Mutating a nanobody against a YdhG-like domain

The target was a bacterial YdhG-like domain-containing protein: MVEVNAGKWFDSVATDQQPIADRLRQLVFATVPCAVEEIKWSRPCYKVGGKLFCYLQTAKSHVTLGFQNGTSLDDPYGLLEGTGKDMRHTKIRSSAEINEVALLEQAAR

The starting nanobody, numbered sequentially along the chain, was: EVQLVESGGGLVQPGGSLRLSCAASGFTEDINYYAWFRQAPGKEREFVAESLWKGVAYYGASVVGRFTMSRDDSKNTVYLQMNSLRAEDTAVYYCAADPDPDFDDFKLYWGQGTLVTVSS

Computed backbone of the complex, before any changes:
């Protein structure tokens, strides 16, 4: 199977969303240096120890940062949304302020 | 009521091309996720292509390099340009959509399908 690599995925993001997507990618690796990045279902997915812990997804007005075990995360600031059984996500609308480090640290454990 | 309506299927010779369309209606918000699937007689439904909102399209290995997915979000319409068609591309092609998917927890809406026949 020929797969779009992660570099191509990020280069192809809409211009108004590229700063957000790039900042989140950097944050994932800064927070979880051993994360493994791969594209699955048109989304960058991040694994530690072979297990998915977060992903990015583009939308019209934001970039989604999603968490595999989002219902298990301590979320005192109410950043998480979603209706899935285990997954939750937060919507990032600006690259100027991103406060998701604590969520990423928890999700990676 | 939500609807996805595929069109553009038909009979084509090997090496030929077809362009499929899928028009979405009845959604109350922008649609972030579209996909194409196909099902050949006697086989399981097979992933063909997918695209998130203005993101890179992702293709199944059997079609990569030959099919191109595109979308016109102003018309809630997605397209599949199929080039260099082969007999094994014969299938019913289905459009699917989810306005706001949670990664692996899809709530897919499905079209009724359009038949593509590639005959030698």
């Amino acid at each position: 199977m020929v797969e779009v690599n992660a570099g191509k995925w990020f280069d192809s993001v809409a211009t108004d969303q590229q700063p957000i997507a790039d900042r989140l990618r950097q944050l994932v690796f800064a927070t979880v240096p051993c994360a493994v990045e791969e594209i699955k279902w048109s989304r960058p997915c991040y694994k530690v120890g072979g297990k998915l812990f977060c992903y990015l997804q583009t939308a019209k007005s934001h970039v989604t940062l999603g968490f595999q075990n989002g219902t298990s995360l301590d979320d005192p600031y109410g950043l998480l949304e979603g209706t899935g059984k285990d997954m939750r996500h937060t919507k990032i609308r600006s690259s100027a302020e991103i406060n998701e480090v604590a969520l990423l640290e928890q999700a990676a454990r | 009521e939500v609807q996805l309506v595929e069109s553009g299927g038909g009979l084509v010779q090997p090496g030929g091309s077809l362009r499929l369309s899928c028009a979405a209606s009845g959604f109350t918000e922008d649609i972030n996720y579209y996909a194409w699937f196909r099902q050949a007689p006697g086989k399981e439904r097979e992933f063909v292509a997918e695209s998130l909102w203005k993101g890179v399209a992702y293709y199944g290995a059997s079609v990569v390099g030959r099919f191109t997915m595109s979308r016109d979000d102003s018309k809630n319409t997605v397209y599949l340009q199929m080039n260099s068609l082969r007999a094994e591309d014969t299938a019913v092609y289905y459009c699917a959509a989810d306005p706001d998917p949670d990664f692996d927890d899809f709530k897919l809406y499905w079209g009724q399908g359009t038949l593509v026949t590639v005959s030698s």

All structures and changes in binding described here were predicted by computation, and none was measured.

1. The first candidate carried D104Y in the nanobody's CDR3. The starting design could not be placed reliably on the target, so D104 had no known partners. The prediction put the two about level, and the start remained the current lead. The tyrosine version could not be placed either, which left no contacts to interpret.

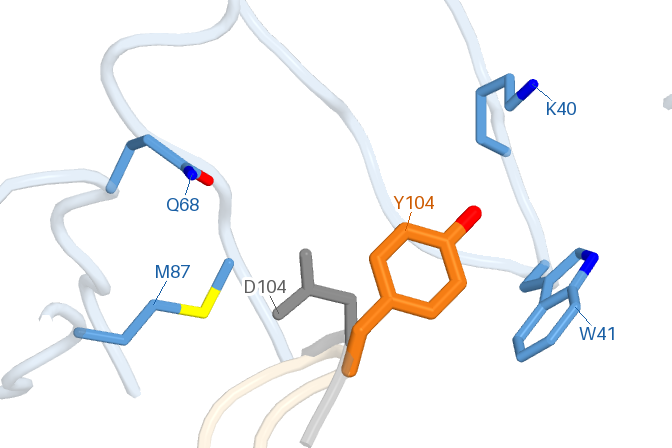
D104Y near target K40, W41, Q68 and M87, with the old side chain in gray, the new one in orange and target residues in blue. These views use one predicted model apiece and draw its polar contacts as dashes; only those that persist from model to model count as bonds in the text.

2. K54G removed a long, positively charged side chain from CDR2, again with no dependable contacts to go on. This candidate came out ahead in the prediction and became the current lead. The nanobody now had a defined position on the target, although G54 itself made no persistent contact. The benefit was probably indirect: glycine may have allowed a backbone conformation that lysine disfavored, or simply cleared an obstruction.

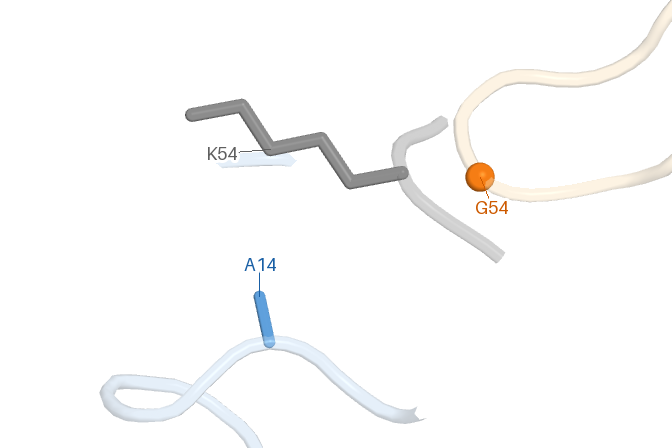
K54G beside target A14.

3. D102P replaced a CDR3 aspartate that hydrogen-bonded to target H89 and to the backbone of target T83 and G84. It came out behind the current lead, and the model no longer settled on a binding position. A carboxylate is well suited to gathering the backbone amides of an exposed loop. Proline cannot do that and also restricts its own backbone, and either effect could have undone the fit.

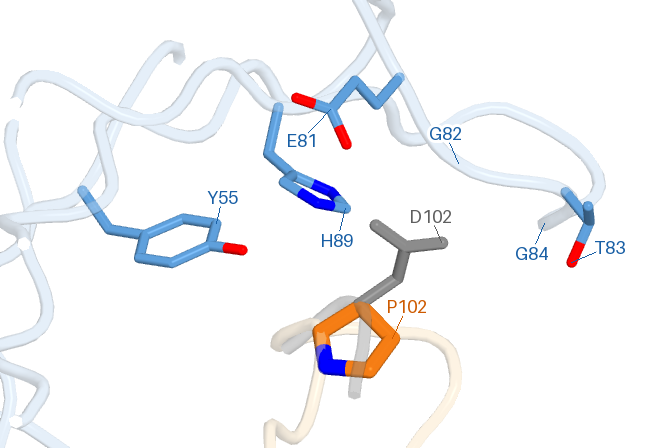
D102P with target Y55, H89 and the stretch from E81 to G84.

4. D30L in CDR1 came together with D100Y and F106V in CDR3. D30 had lain against target K60 and formed a salt bridge with it. D100 had paired with target K91 while sitting near the like charge of target E81, and F106 had no regular partner. The prediction left this candidate far behind, with no reliable placement. Giving up the salt bridges was a plausible cause, but the loss could not be assigned to any one mutation.

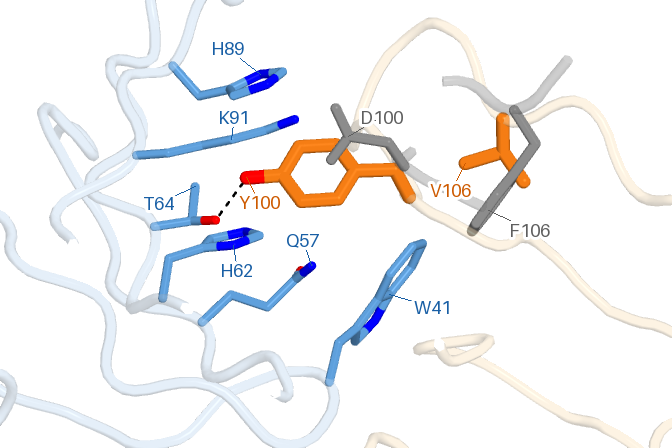
D100Y and F106V with target W41, Q57, H62, T64, H89 and K91.

5. D105Y changed a CDR3 aspartate that hydrogen-bonded to the backbone of target K85. The candidate fell behind in the prediction. Y105 rested on target G84, and nanobody D104 picked up contact with target M87, but the bond to K85 was gone. This target loop offers exposed backbone, which probably suits a short polar side chain better than a large ring.

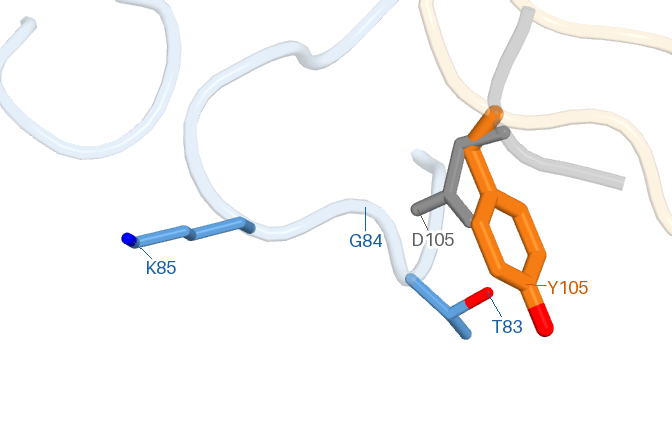
D105Y beside target T83, G84 and K85.

6. Y33H put a smaller, more polar ring in CDR1, where the tyrosine had no consistent contact with the target. It came out behind, and the complex became too uncertain to read. The contacts did not explain this, though Y33 may have been supporting the nanobody's own loops.

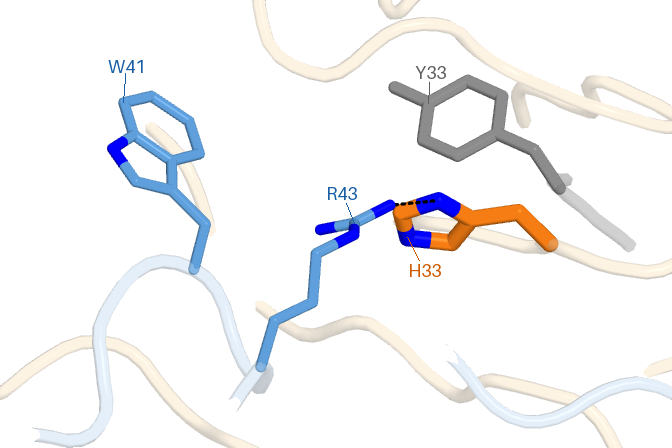
Y33H near target W41 and R43.

7. F103Y added a hydroxyl to a CDR3 ring that sat against target R43, C45, Y55 and M87, with its backbone hydrogen-bonded to R43 and Y55. The current lead stayed ahead of this candidate, for which no convincing arrangement was found. A ring so well surrounded may have had no room for the hydroxyl, or no partner to compensate for burying it.

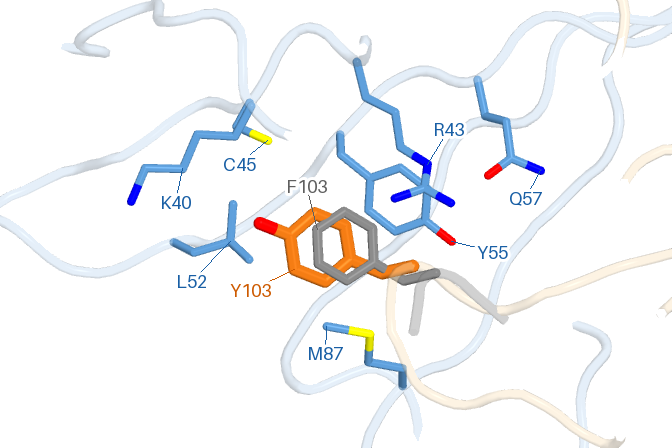
F103Y among target K40, R43, C45, L52, Y55, Q57 and M87.

8. G55V gave a branched side chain to a CDR2 position that had only grazed target S42. The prediction put it ahead, and it joined K54G in the current lead. V55 nestled against target W9 and V13. Nanobody G54 gained a backbone-to-backbone hydrogen bond with target A14, nanobody E50 bonded to the side chain and backbone of target S42, and nanobody D100 no longer sat close to target E81. The valine probably covered a hydrophobic patch that glycine had left open, helping to seat the rest of the loop.

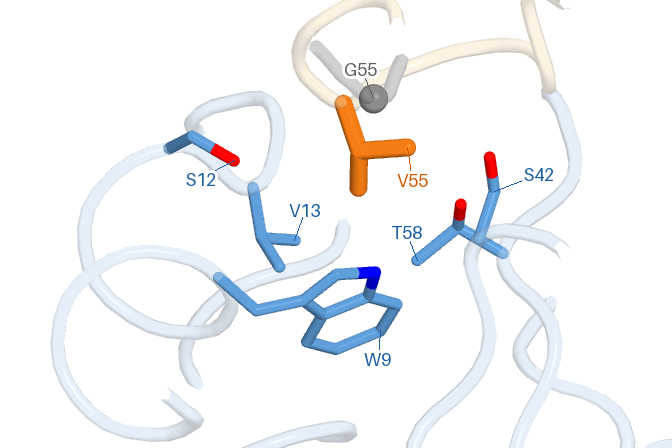
G55V with target W9, S12, V13, S42 and T58, the old binder laid onto the new pose.

9. This candidate combined L52G and Y58I in CDR2 with D105N in CDR3. L52 had touched target S42, R43 and Q57, and Y58 had spread over target V4, W9, I39 and S42. D105 had no lasting contact in the current lead. The combination came out ahead, and all three mutations were carried forward. The G52 backbone hydrogen-bonded to S42, I58 kept the contact with V4, and N105 bonded to target T83. In CDR1, N32 reached target Q57 and Y33 reached target W41 and S42. CDR3 gave up the bonds from D100 and P101 to Q57, along with the contact between F103 and target K40. Smaller side chains may have let the nanobody settle closer around S42, but this candidate could not separate the mutations' contributions.

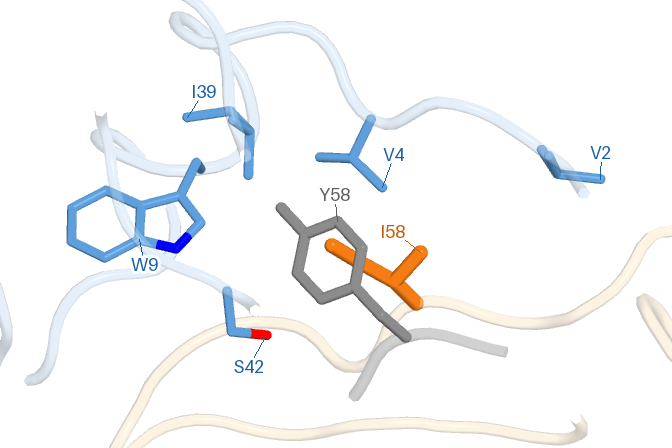
Y58I with target V2, V4, W9, I39 and S42.

10. V56P altered a CDR2 residue that leaned on target S12 and hydrogen-bonded to it through the backbone. In the prediction it came out behind. P56 still touched S12, but the hydrogen bond disappeared, as would be expected if it depended on the amide hydrogen that proline lacks. Nanobody D102 gained contact with target G82, while V55 lost target T58 and D104 lost target M87. The missing backbone bond was the simplest explanation.

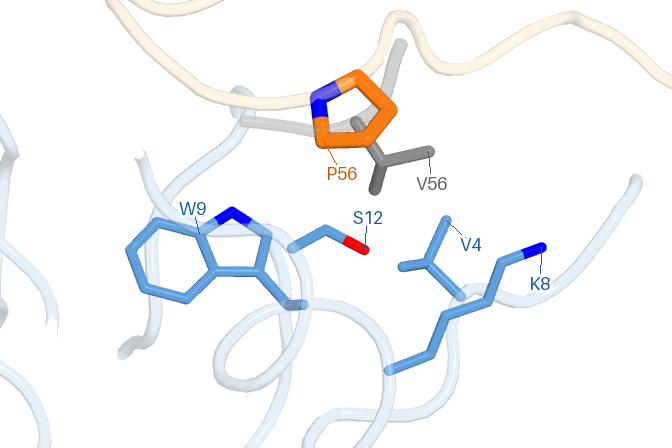
V56P with target V4, K8, W9 and S12.

11. V55Q put a longer, polar side chain in place of the valine, which in the current lead touched target W9, V13 and T58. This candidate landed far behind. Q55 stayed against W9 and even hydrogen-bonded to it, but lost V13 and T58, and the backbone bond from nanobody G54 to target A14 went too. A new hydrogen bond was apparently poor compensation for a compact nonpolar fit.

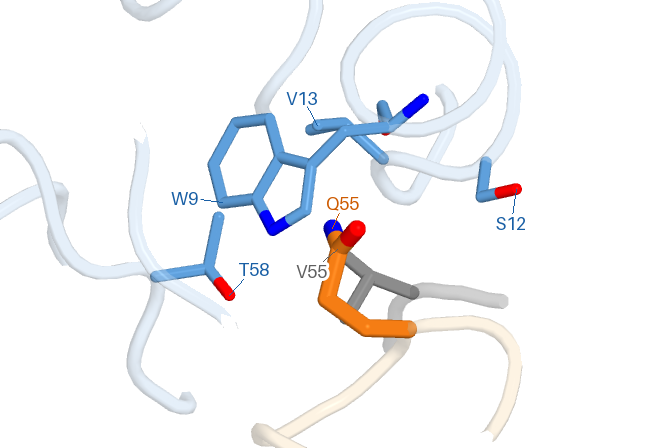
V55Q with target W9, S12, V13 and T58.

12. V55G restored the original glycine, removing the side chain that met target W9, V13 and T58. The prediction placed it far behind the current lead and could no longer position it with any certainty. Even with the later mutations present, the interface seemed to depend on filling this patch.

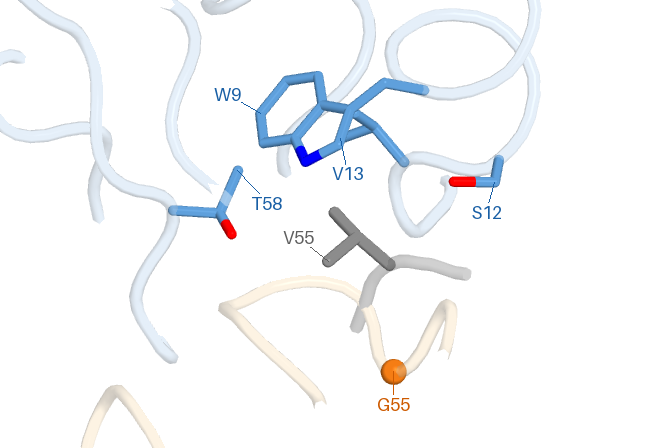
V55G with target W9, S12, V13 and T58, the variant laid onto the earlier design's pose.

13. N105D returned the aspartate to CDR3, where the asparagine had hydrogen-bonded to target T83. The two came out about even, and the current lead kept N105. D105 only brushed target G84, so the bond to T83 appeared to be worth little. By inference, the gain in candidate 9 came mainly from L52G, Y58I or the pair.

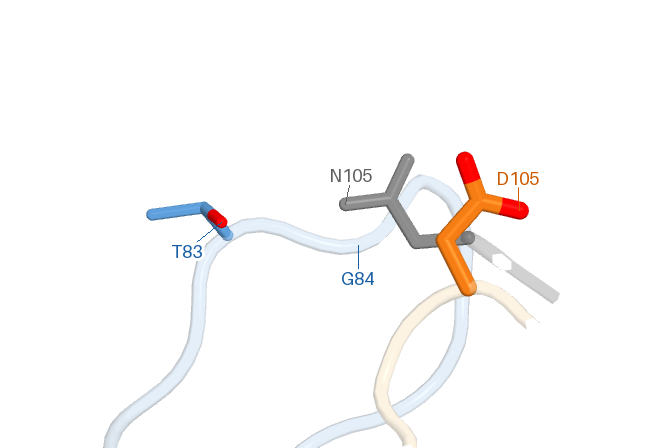
N105D beside target T83 and G84.

14. P99V replaced a CDR3 proline that made no sustained contact with the target. It moved ahead in the prediction and was kept in the current lead. V99 stayed off the target too. Nanobody E50 gained packing against target S42, while N32 lost target Q57 and F106 lost target W41. These shifts did not account for the gain, although releasing the proline's constraint may have let CDR3 adopt a more favorable shape.

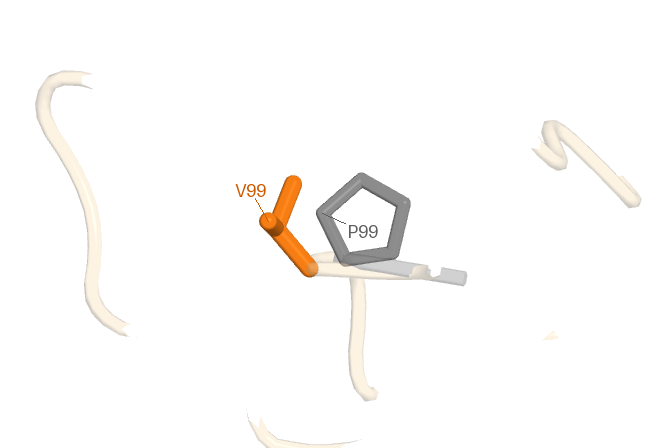
P99V, with no target residue close enough to be drawn.

15. V55F kept the position nonpolar but enlarged the side chain that sat on target W9 and V13. It came out far behind. F55 lost both partners and made only glancing contact with target S12. Nanobody W53 gained contact with target T58, but the backbone bonds from G54 to target A14 and from V56 to S12 were lost, as was the salt bridge from nanobody D98 to target R43. The ring was probably too large and displaced the loop. Together with the glycine and glutamine results, this suggested that both size and nonpolar character mattered here.

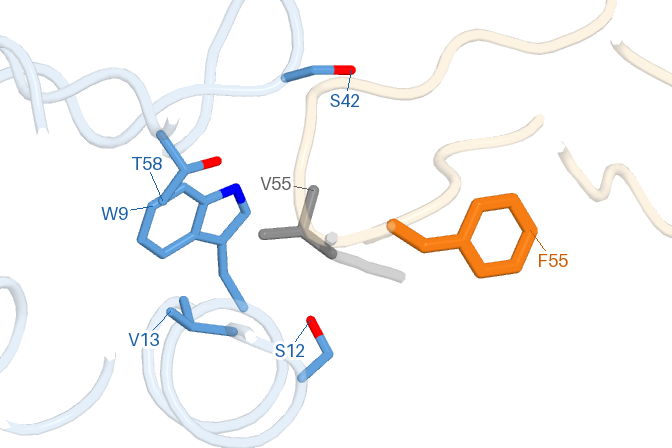
V55F with target W9, S12, V13, S42 and T58.

16. P101D introduced a charge at a CDR3 proline that lay against target T64 and H89 and hydrogen-bonded through its backbone to target Y55. The candidate came out behind the current lead. Yet D101 kept those contacts, added hydrogen bonds to target Q57 and T64, and formed a salt bridge with target K91. Nearby, nanobody D102 reached target G82, the F103 backbone bonded to Y55, and N105 exchanged packing on target G84 for a bond to T83. The contacts alone did not explain the loss. The cost of stripping water from a carboxylate, or of losing proline's rigidity, may have outweighed them.

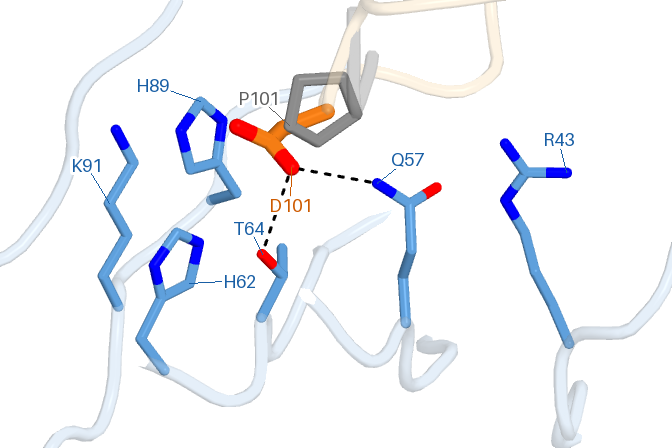
P101D with target R43, Q57, H62, T64, H89 and K91.

17. P101S placed a small, uncharged polar residue at the same site, where proline met target Y55, T64 and H89. The prediction put this candidate behind as well. S101 kept the backbone bond to Y55 and the contact with H89, and bonded to target Q57, but no longer touched T64. Since serine and aspartate both fell short, charge could not be the whole story. Proline's ring probably held the loop in shape while providing a nonpolar surface.

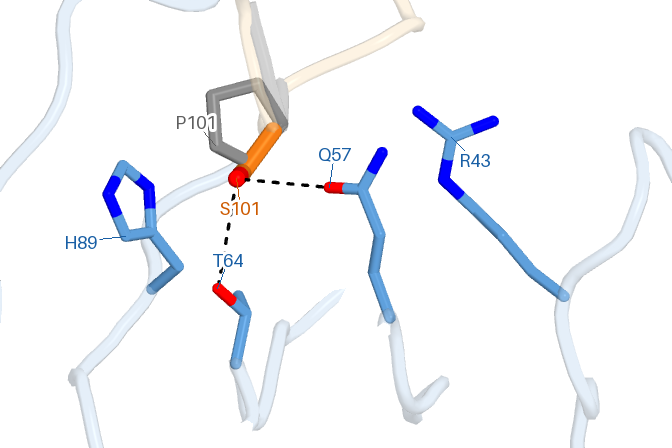
P101S with target R43, Q57, T64 and H89.

The best design was candidate 14, carrying L52G, K54G, G55V, Y58I, P99V and D105N. It came out far ahead of the start in the prediction, with a well-defined modelled interface.

Its sequence was: EVQLVESGGGLVQPGGSLRLSCAASGFTEDINYYAWFRQAPGKEREFVAESGWGVVAIYGASVVGRFTMSRDDSKNTVYLQMNSLRAEDTAVYYCAADVDPDFDNFKLYWGQGTLVTVSS

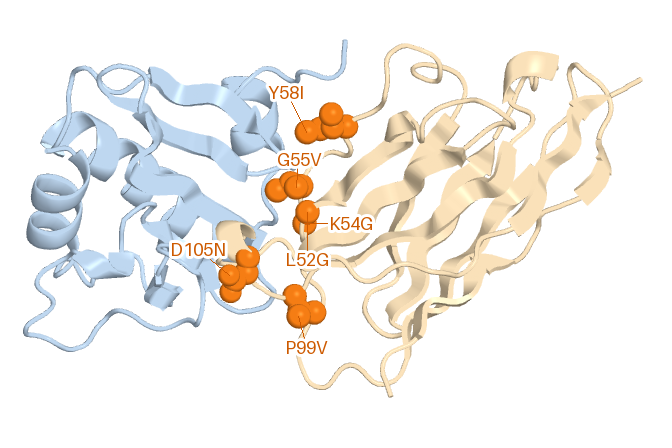
The whole final complex, with the target in pale blue, the nanobody in pale orange and side chains that differ from the start as orange spheres.

Against this target, the predictions favored a CDR2 that fitted closely along W9, S12, V13 and A14. The clearest preference was for a compact hydrophobic side chain at nanobody position 55, where valine beat glycine, glutamine and phenylalanine. Around it they favored glycine at 54 and a residue at 56 whose backbone could bond to target S12. Glycine at 52 and isoleucine at 58, near target S42 and V4, were supported only as a pair.

In CDR3 they favored proline at 101 against target T64 and H89, aspartate at 102 for the target's T83–G84 backbone and H89, and phenylalanine at 103 among target W41, R43, Y55 and M87. Position 105 accepted aspartate or asparagine, and valine was preferred to proline at 99. Tyrosine was preferred to histidine at 33, which ended up against target W41 and S42. Nanobody D98 paired with target R43, and D104 bonded to the target backbone from K85 to M87, though neither contact was tested alone in a well-placed design.

The predictions argued against proline at 56 or 102, tyrosine at 103 or 105, and the combination of D30L, D100Y and F106V. They also argued against trading a snug nonpolar residue for extra polar contacts, since new hydrogen bonds at both 55 and 101 came with weaker predicted binding.